# Varying a nanobody against a DUF2750 protein

The target was a DUF2750 domain-containing protein from Bacillota, and the binder was a nanobody. Every structure and every effect on binding described here was predicted by computation, not measured.

Target sequence: MINKELEAVIKLPANKRYEYFIKKVVDFEEVWGLYHDGWAISQDDTGKMLMPFWPKKEFAELCSIEEWSDYTPKSIDLDEFINDWLPGIKKDGYKLSIFWNNNDSAVLEVDTLLRDLETELEKY

Starting nanobody: QVQLQESGGGLVQPGGSLRLSCAASGFTFSDYRMYWVRQAPGEGREWVSVINQEGETLYYADSVKGRFTIARDNVKNTLYLLMDSLKSDDTAVYYCAALKLGKNGKAGRLHWGQGTQVTVSS

In silico complex, binder last:
Amino acid sequence: MINKELEAVIKLPANKRYEYFIKKVVDFEEVWGLYHDGWAISQDDTGKMLMPFWPKKEFAELCSIEEWSDYTPKSIDLDEFINDWLPGIKKDGYKLSIFWNNNDSAVLEVDTLLRDLETELEKY
Amino acid sequence: QVQLQESGGGLVQPGGSLRLSCAASGFTFSDYRMYWVRQAPGEGREWVSVINQEGETLYYADSVKGRFTIARDNVKNTLYLLMDSLKSDDTAVYYCAALKLGKNGKAGRLHWGQGTQVTVSS
Repeated sequence: MINKELEAVIKLPANKRYEYFIKKVVDFEEVWGLYHDGWAISQDDTGKMLMPFWPKKEFAELCSIEEWSDYTPKSIDLDEFINDWLPGIKKDGYKLSIFWNNNDSAVLEVDTLLRDLETELEKY
Repeated sequence: QVQLQESGGGLVQPGGSLRLSCAASGFTFSDYRMYWVRQAPGEGREWVSVINQEGETLYYADSVKGRFTIARDNVKNTLYLLMDSLKSDDTAVYYCAALKLGKNGKAGRLHWGQGTQVTVSS
């Protein structure tokens, strides 16, 4: 909220926030969710279940309002996210909500995120 | 305390029918979107159907379209799944689940029932 970069990034279109997510998650090797006696979830207009994730603590914290006001940011190691979380999320029938900004997010299938993460990891 | 209790499961022959019920208590049932979810051994969860607060069906899984009907009774605080033309592939534990949506699709806690076993076997 004090950082000019944070203010600029959060206003980007969802597809650009998704690109930011991929780069930062690979760079910092961690992913952020919201937690309070369980991980935050959401839903699209058709009733599909979504798990939300953020590239940085500060972005997740900005979304801990309203129904998520008791939730706090909690990090997940990137290796654990790729090897354990994403397969489990897919098995549980969830889709992903990447970088919700209190307005929209990038919504996608687990396999799409896995491909994009693997592609980015090969650049380093 | 939020409570969801499924009933109506059992053993049925292929082509048969079952009616599952989910009795709800401890919350304002009519404020919640309701789901049926099933899980067979060794498989992931399949989100079978969802019905909104007003009783409109929003979703059926492709595997059950035309055979299953979700319904709710907001007076009796009960969710139903009417299953017709049952197949062996429908064998699973069936759970009801409740979700209160807030602004912009944010959800509170997902509440689960204990599950009821449905077995379709010749």

Residues are numbered sequentially along each chain, not by an antibody scheme, and belong to the binder unless labelled as the target's.

The starting design leaned heavily on CDR3. L99 and L110 rested against target M49 and I41 respectively, while the backbones of G105 and A107 hydrogen-bonded to those of target Q43 and I41. K106 and R109 formed salt bridges with target E66 and D37. From CDR1, R33 and Y35 both hydrogen-bonded to target Q43. Y59 in CDR2 lay against target K48, and framework residues R45 and W47 covered target K91 to Y94.

1. The predicted consequence of N104I was weakened binding. N104 in CDR3 had rested against target W100, and the isoleucine variant could not be placed reliably. A bulky, branched side chain may have fitted this part of the loop poorly.

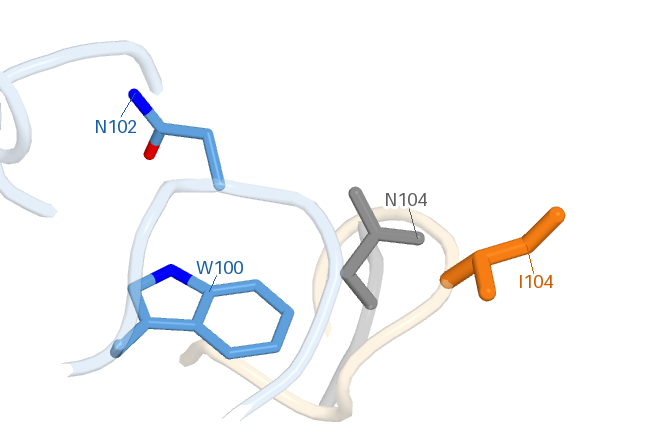
N104I near target W100 and N102, with the old side chain in gray, the new one in orange and target residues in blue. Dashes in these pictures mark polar contacts in a single prediction; some don't hold up in repeat predictions, and the text doesn't count them.

2. The G102N variant looked, in the prediction, like a worse binder than the running best, still the starting design. G102 in CDR3 had only grazed target E67. The variant gave no dependable structure of the complex, so the contacts did not explain the loss.

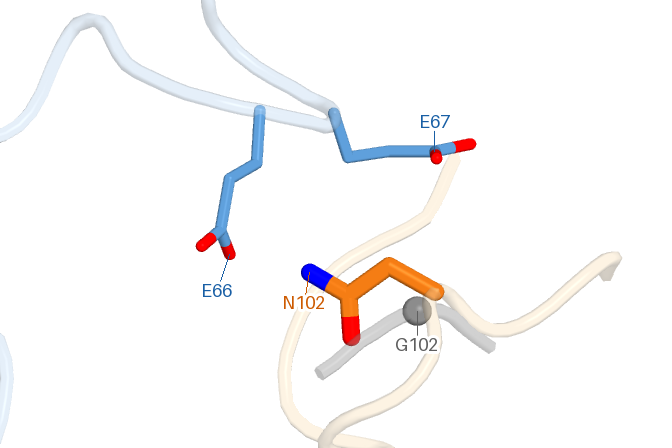
G102N beside target E66 and E67.

3. Carrying R33Y/L99F/K106A, the nanobody was predicted to bind more strongly, and it became the running best. Y33 lay against target Q43 without the arginine's hydrogen bond, and F99 reached target Q43 as well as M49. A106 gave up the lysine's salt bridge to target E66, hydrogen bond to the target I65 backbone and contact with target W68. Nearby, Y35 gained a hydrogen bond to the backbone of target G47. Aromatic packing may have outweighed the lost polar contacts, but no single mutation could be credited.

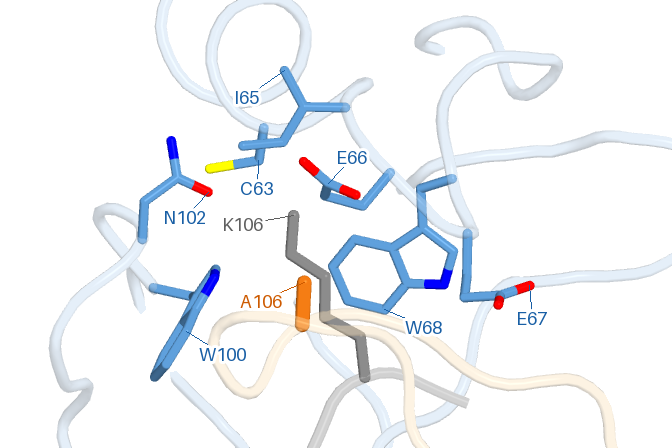
K106A among target residues including I65, E66 and W68.

4. For binding to the target, L101A was computed to be beneficial, and it was carried forward. Both leucine and alanine merely brushed target Q43, so the contacts offered no explanation. Possibly CDR3 settled more easily without a large side chain that contributed little.

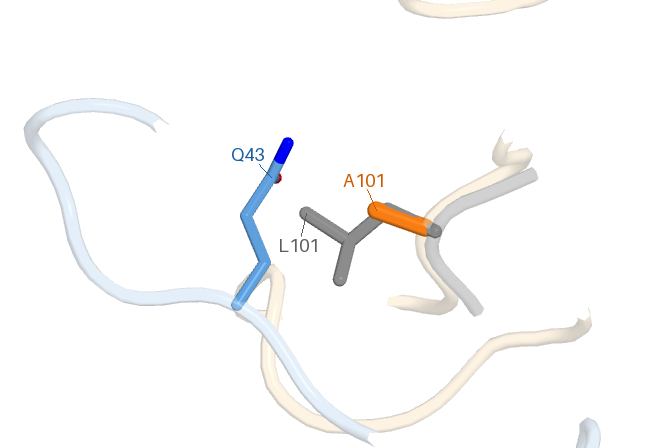
L101A beside target Q43.

5. The computed call for F99T was that binding was sharply down. The phenylalanine had spanned target S42, Q43 and M49, and with threonine no trustworthy binding position emerged. A short, partly polar side chain probably could not cover the same surface.

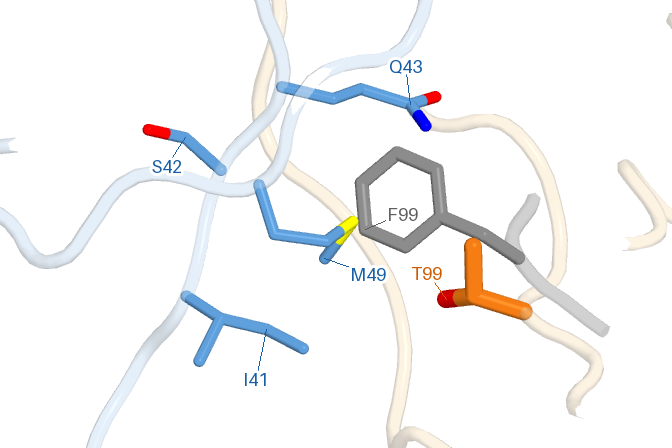
F99T with target I41, S42, Q43 and M49.

6. Y33L yielded a binder expected to grip the target less firmly than the running best. The tyrosine had lain against target Q43, which leucine hardly reached, and Y59 lost its contact with target G47. A flat ring may have covered the glutamine better than a shorter, branched chain.

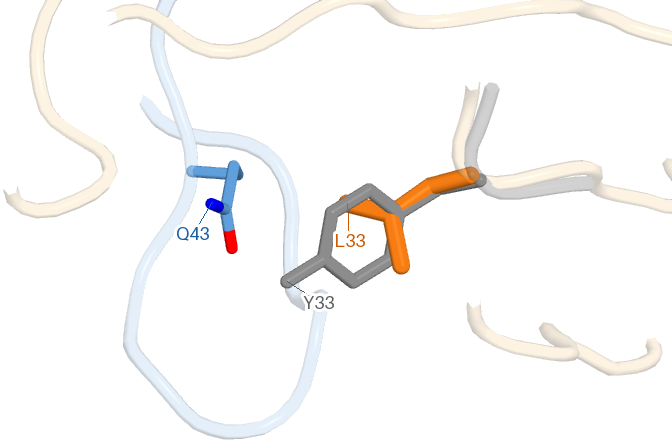
Y33L next to target Q43.

7. G108F weakened predicted binding. The glycine, in CDR3, had shared a backbone hydrogen bond with target I41. Phenylalanine instead leaned on target E67 and Y71, its backbone bonding to the latter. A107 traded packing against target W68 for a hydrogen bond, and R109 lost a salt bridge to target D70. The new contacts apparently did not repay those they displaced.

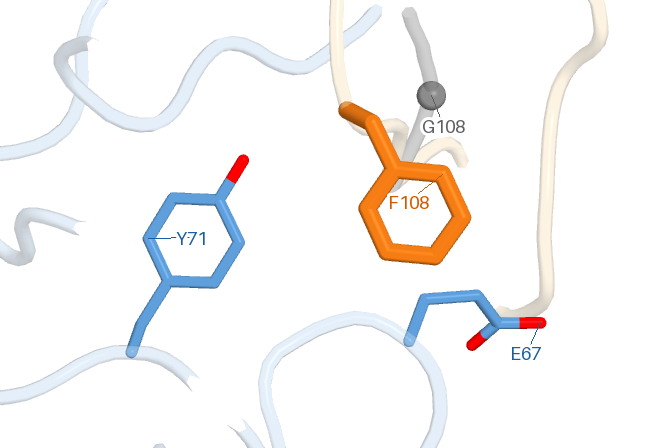
G108F near target E67 and Y71, with the old binder laid onto the new pose.

8. As modelled, the L110W variant looked like a far worse binder than the running best. L110 had nestled against target I41, and the variant's placement was uncertain. Tryptophan is also hydrophobic, but its double ring was probably too large for the space.

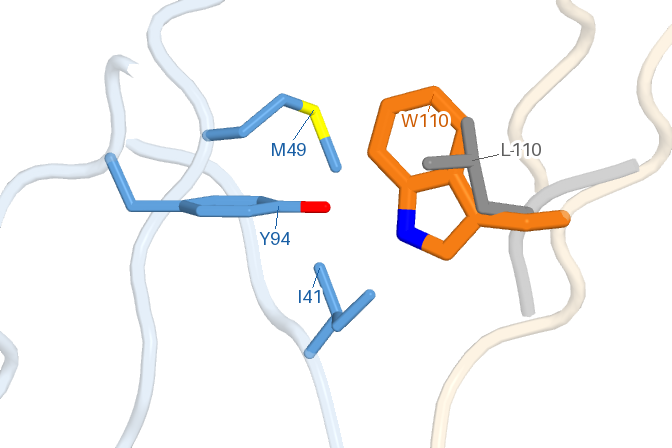
L110W with target I41, M49 and Y94, the variant laid onto the earlier design's pose.

9. With A107I, the nanobody was expected to be a stronger binder, and it became the running best. Alanine had touched target W68, whereas isoleucine reached target W54 and hydrogen-bonded to target W68 through its backbone. R109 also gained contact with target W68, and L110 with target M49. The larger nonpolar side chain plausibly filled space beside the tryptophans that alanine had left empty.

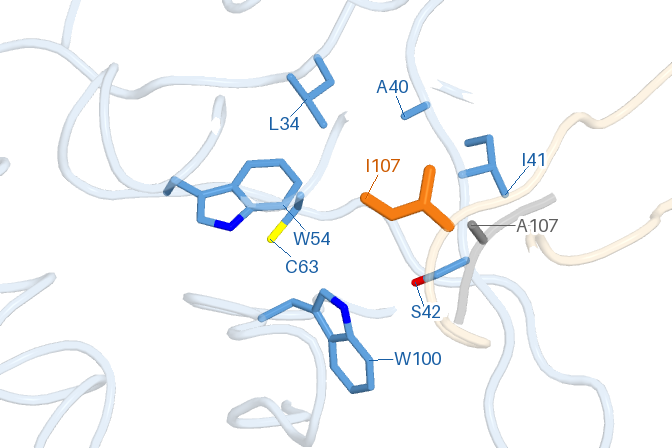
A107I among target residues including L34, I41, W54 and W100.

10. For binding to the target, Y35Q was predicted to be very harmful. Y35 had hydrogen-bonded to target Q43 and the target G47 backbone while pressing against target G47 and M49. The variant had no reliable fit. Glutamine can also form hydrogen bonds, which suggested that the reach and packing of the rigid ring mattered too.

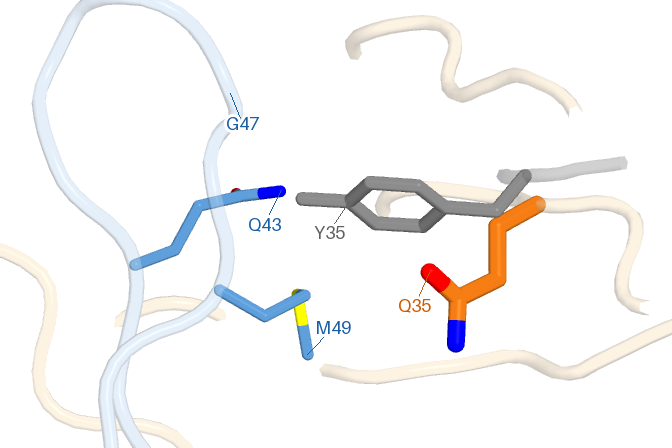
Y35Q with target Q43, G47 and M49.

11. For R109K, the computed call was flat, and the running best kept its arginine. That residue had lain along target W68 and Y71 and formed a salt bridge with target D70. Lysine turned to target D37, making a salt bridge and a hydrogen bond to its backbone. With acidic partners in more than one direction, either positive side chain seemed to serve.

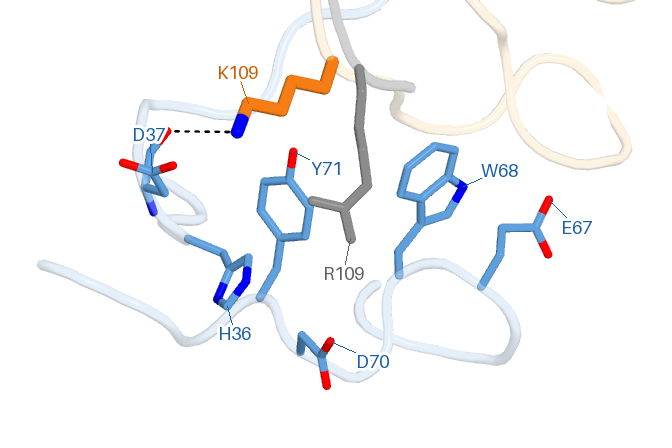
R109K among target residues including D37, W68, D70 and Y71.

12. R109L gave a binder with a looser predicted grip than the running best. Leucine kept the contact with target Y71, but not the one with target W68 or the salt bridge. G105, A106 and G108 gained backbone hydrogen bonds, yet I107 lost its hold on target W54 and W68, and F99 parted from target I41. Taken with the lysine result, this suggested that a long, positive side chain helped position the loop.

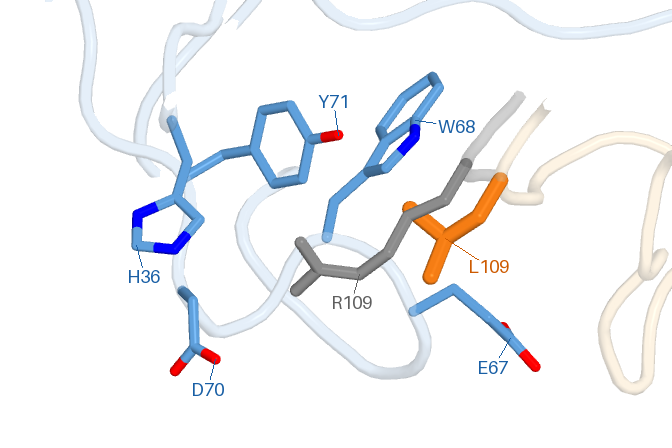
R109L near target residues including W68, D70 and Y71.

13. The modelled consequence of G102I was roughly preserved binding, and the mutation was not kept. Glycine had skimmed target E67 and W68, and isoleucine did little more, also grazing target E66. K103 and G105 gained hydrogen bonds to the backbones of target N102 and Q43, without evident benefit. Since isoleucine was tolerated, size alone was unlikely to explain the earlier result with asparagine.

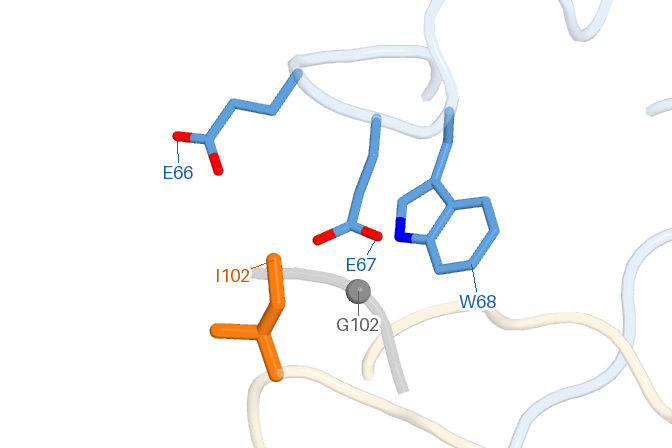
G102I near target E66, E67 and W68, with the old binder laid onto the new pose.

14. The G108L variant looked much worse than the running best in predicted binding. Glycine had again supplied the backbone hydrogen bond to target I41, and the leucine variant could not be positioned with any certainty. Both large replacements had now fared worse, perhaps because this close backbone approach needed glycine's small size or flexibility.

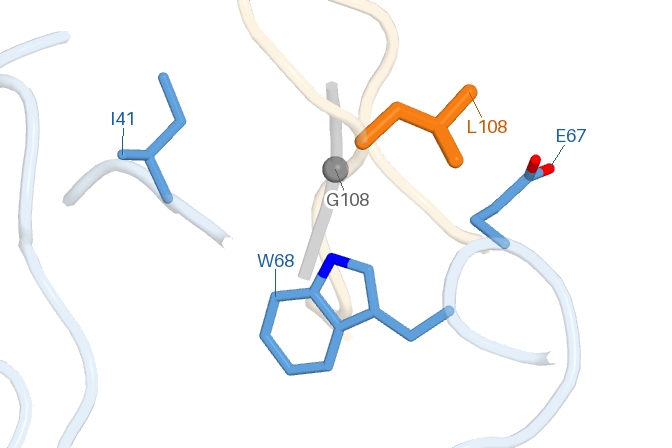
G108L with target I41, E67 and W68.

15. Carrying F99N/A101F/A106N, the nanobody was predicted to be a far weaker binder. F99 had covered target I41, S42, Q43 and M49, A101 had only skirted target E67 and W68, and A106 had met target W100. No convincing complex emerged. Losing the ring at 99 was a plausible cause given F99T, but the three effects could not be separated.

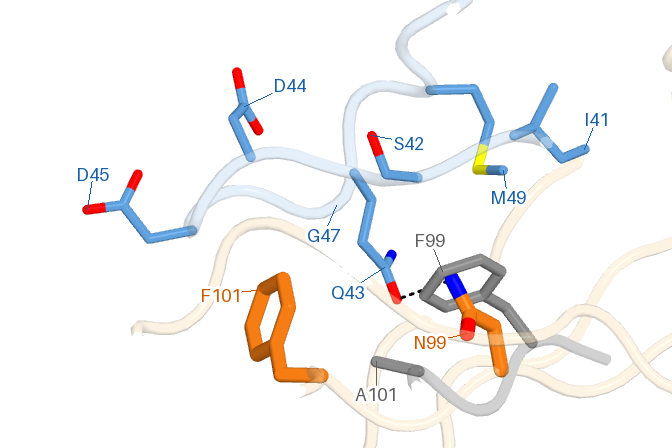
F99N/A101F near target residues including I41, Q43 and M49.

16. L110V was computed to be very harmful to binding. In the running best, leucine sat against target M49, while the valine variant's position remained unresolved. Valine was probably too short or branched too near the backbone. Together with L110W, this pointed to a site selective for shape as well as hydrophobicity.

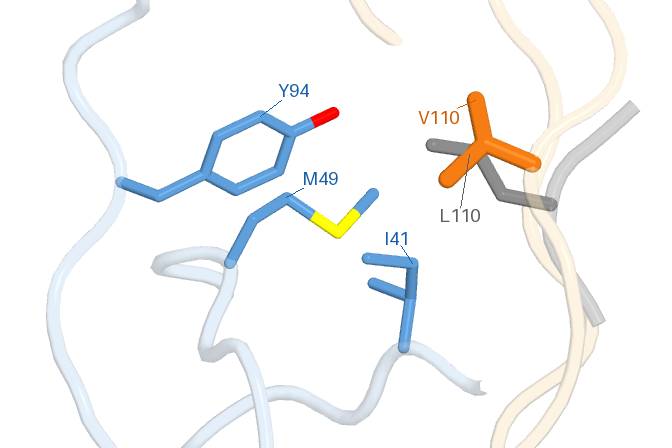
L110V with target I41, M49 and Y94.

17. The call for N104A was that predicted binding was up, making this variant the running best. Asparagine had by now been hydrogen-bonding to target N102, whereas alanine lay against target D44 and D45. Neighbouring K103 gained contact with target W100 and N103, including a hydrogen bond to the latter. Meanwhile A106 left target W100, and R109 left target Y71. The small side chain may have let the loop reseat itself in a way isoleucine had not, although N104I was tried in a different background.

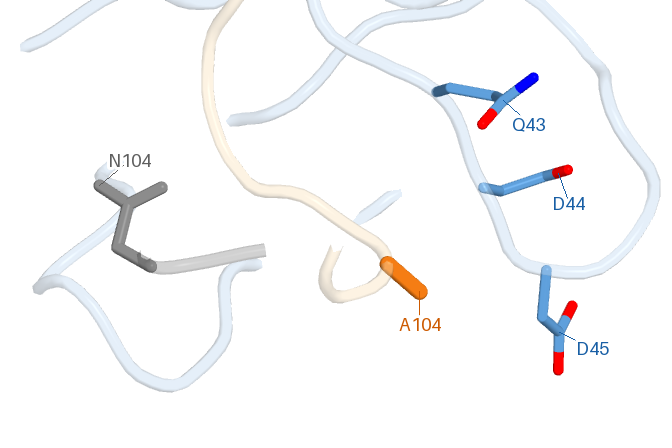
N104A near target Q43, D44 and D45, with the old binder laid onto the new pose.

The best design overall carried R33Y/L99F/L101A/N104A/K106A/A107I. It ranked far above the start in predicted binding, with moderate confidence in its modelled interface.

Final nanobody: QVQLQESGGGLVQPGGSLRLSCAASGFTFSDYYMYWVRQAPGEGREWVSVINQEGETLYYADSVKGRFTIARDNVKNTLYLLMDSLKSDDTAVYYCAAFKAGKAGAIGRLHWGQGTQVTVSS

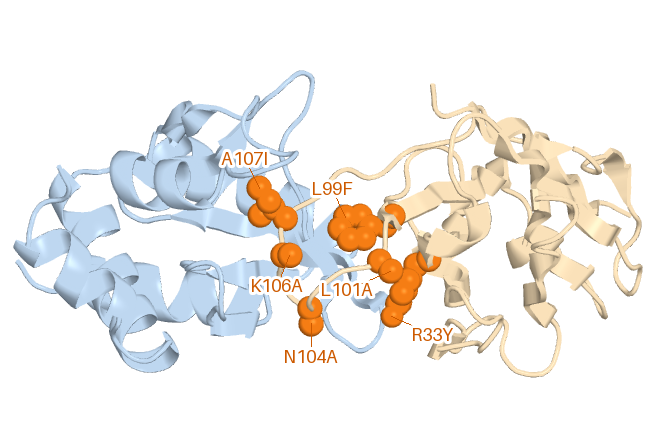
The whole final complex, with the target in pale blue, the binder in pale orange and the side chains that differ from the start as orange spheres.

For this target, the predictions favored aromatic cover over the surface around target Q43 and M49. That meant tyrosine at 33, tyrosine at 35 for both its ring and its hydrogen bonds, and phenylalanine at 99. In the rest of CDR3, they favored isoleucine at 107 against target W54 and W68, glycine at 108 for backbone pairing with target I41, and leucine at 110 against target I41 and M49. Arginine or lysine suited 109, within reach of target D37 and D70, and alanine suited 101 and 104. R45, W47, L58, Y59, K103 and G105 completed the interface but were never varied.

The predictions argued against removing the rings at 33, 35 or 99, adding bulk at 108, placing leucine at 109, or making 110 larger or smaller. They also disfavored asparagine at 102 and isoleucine at 104.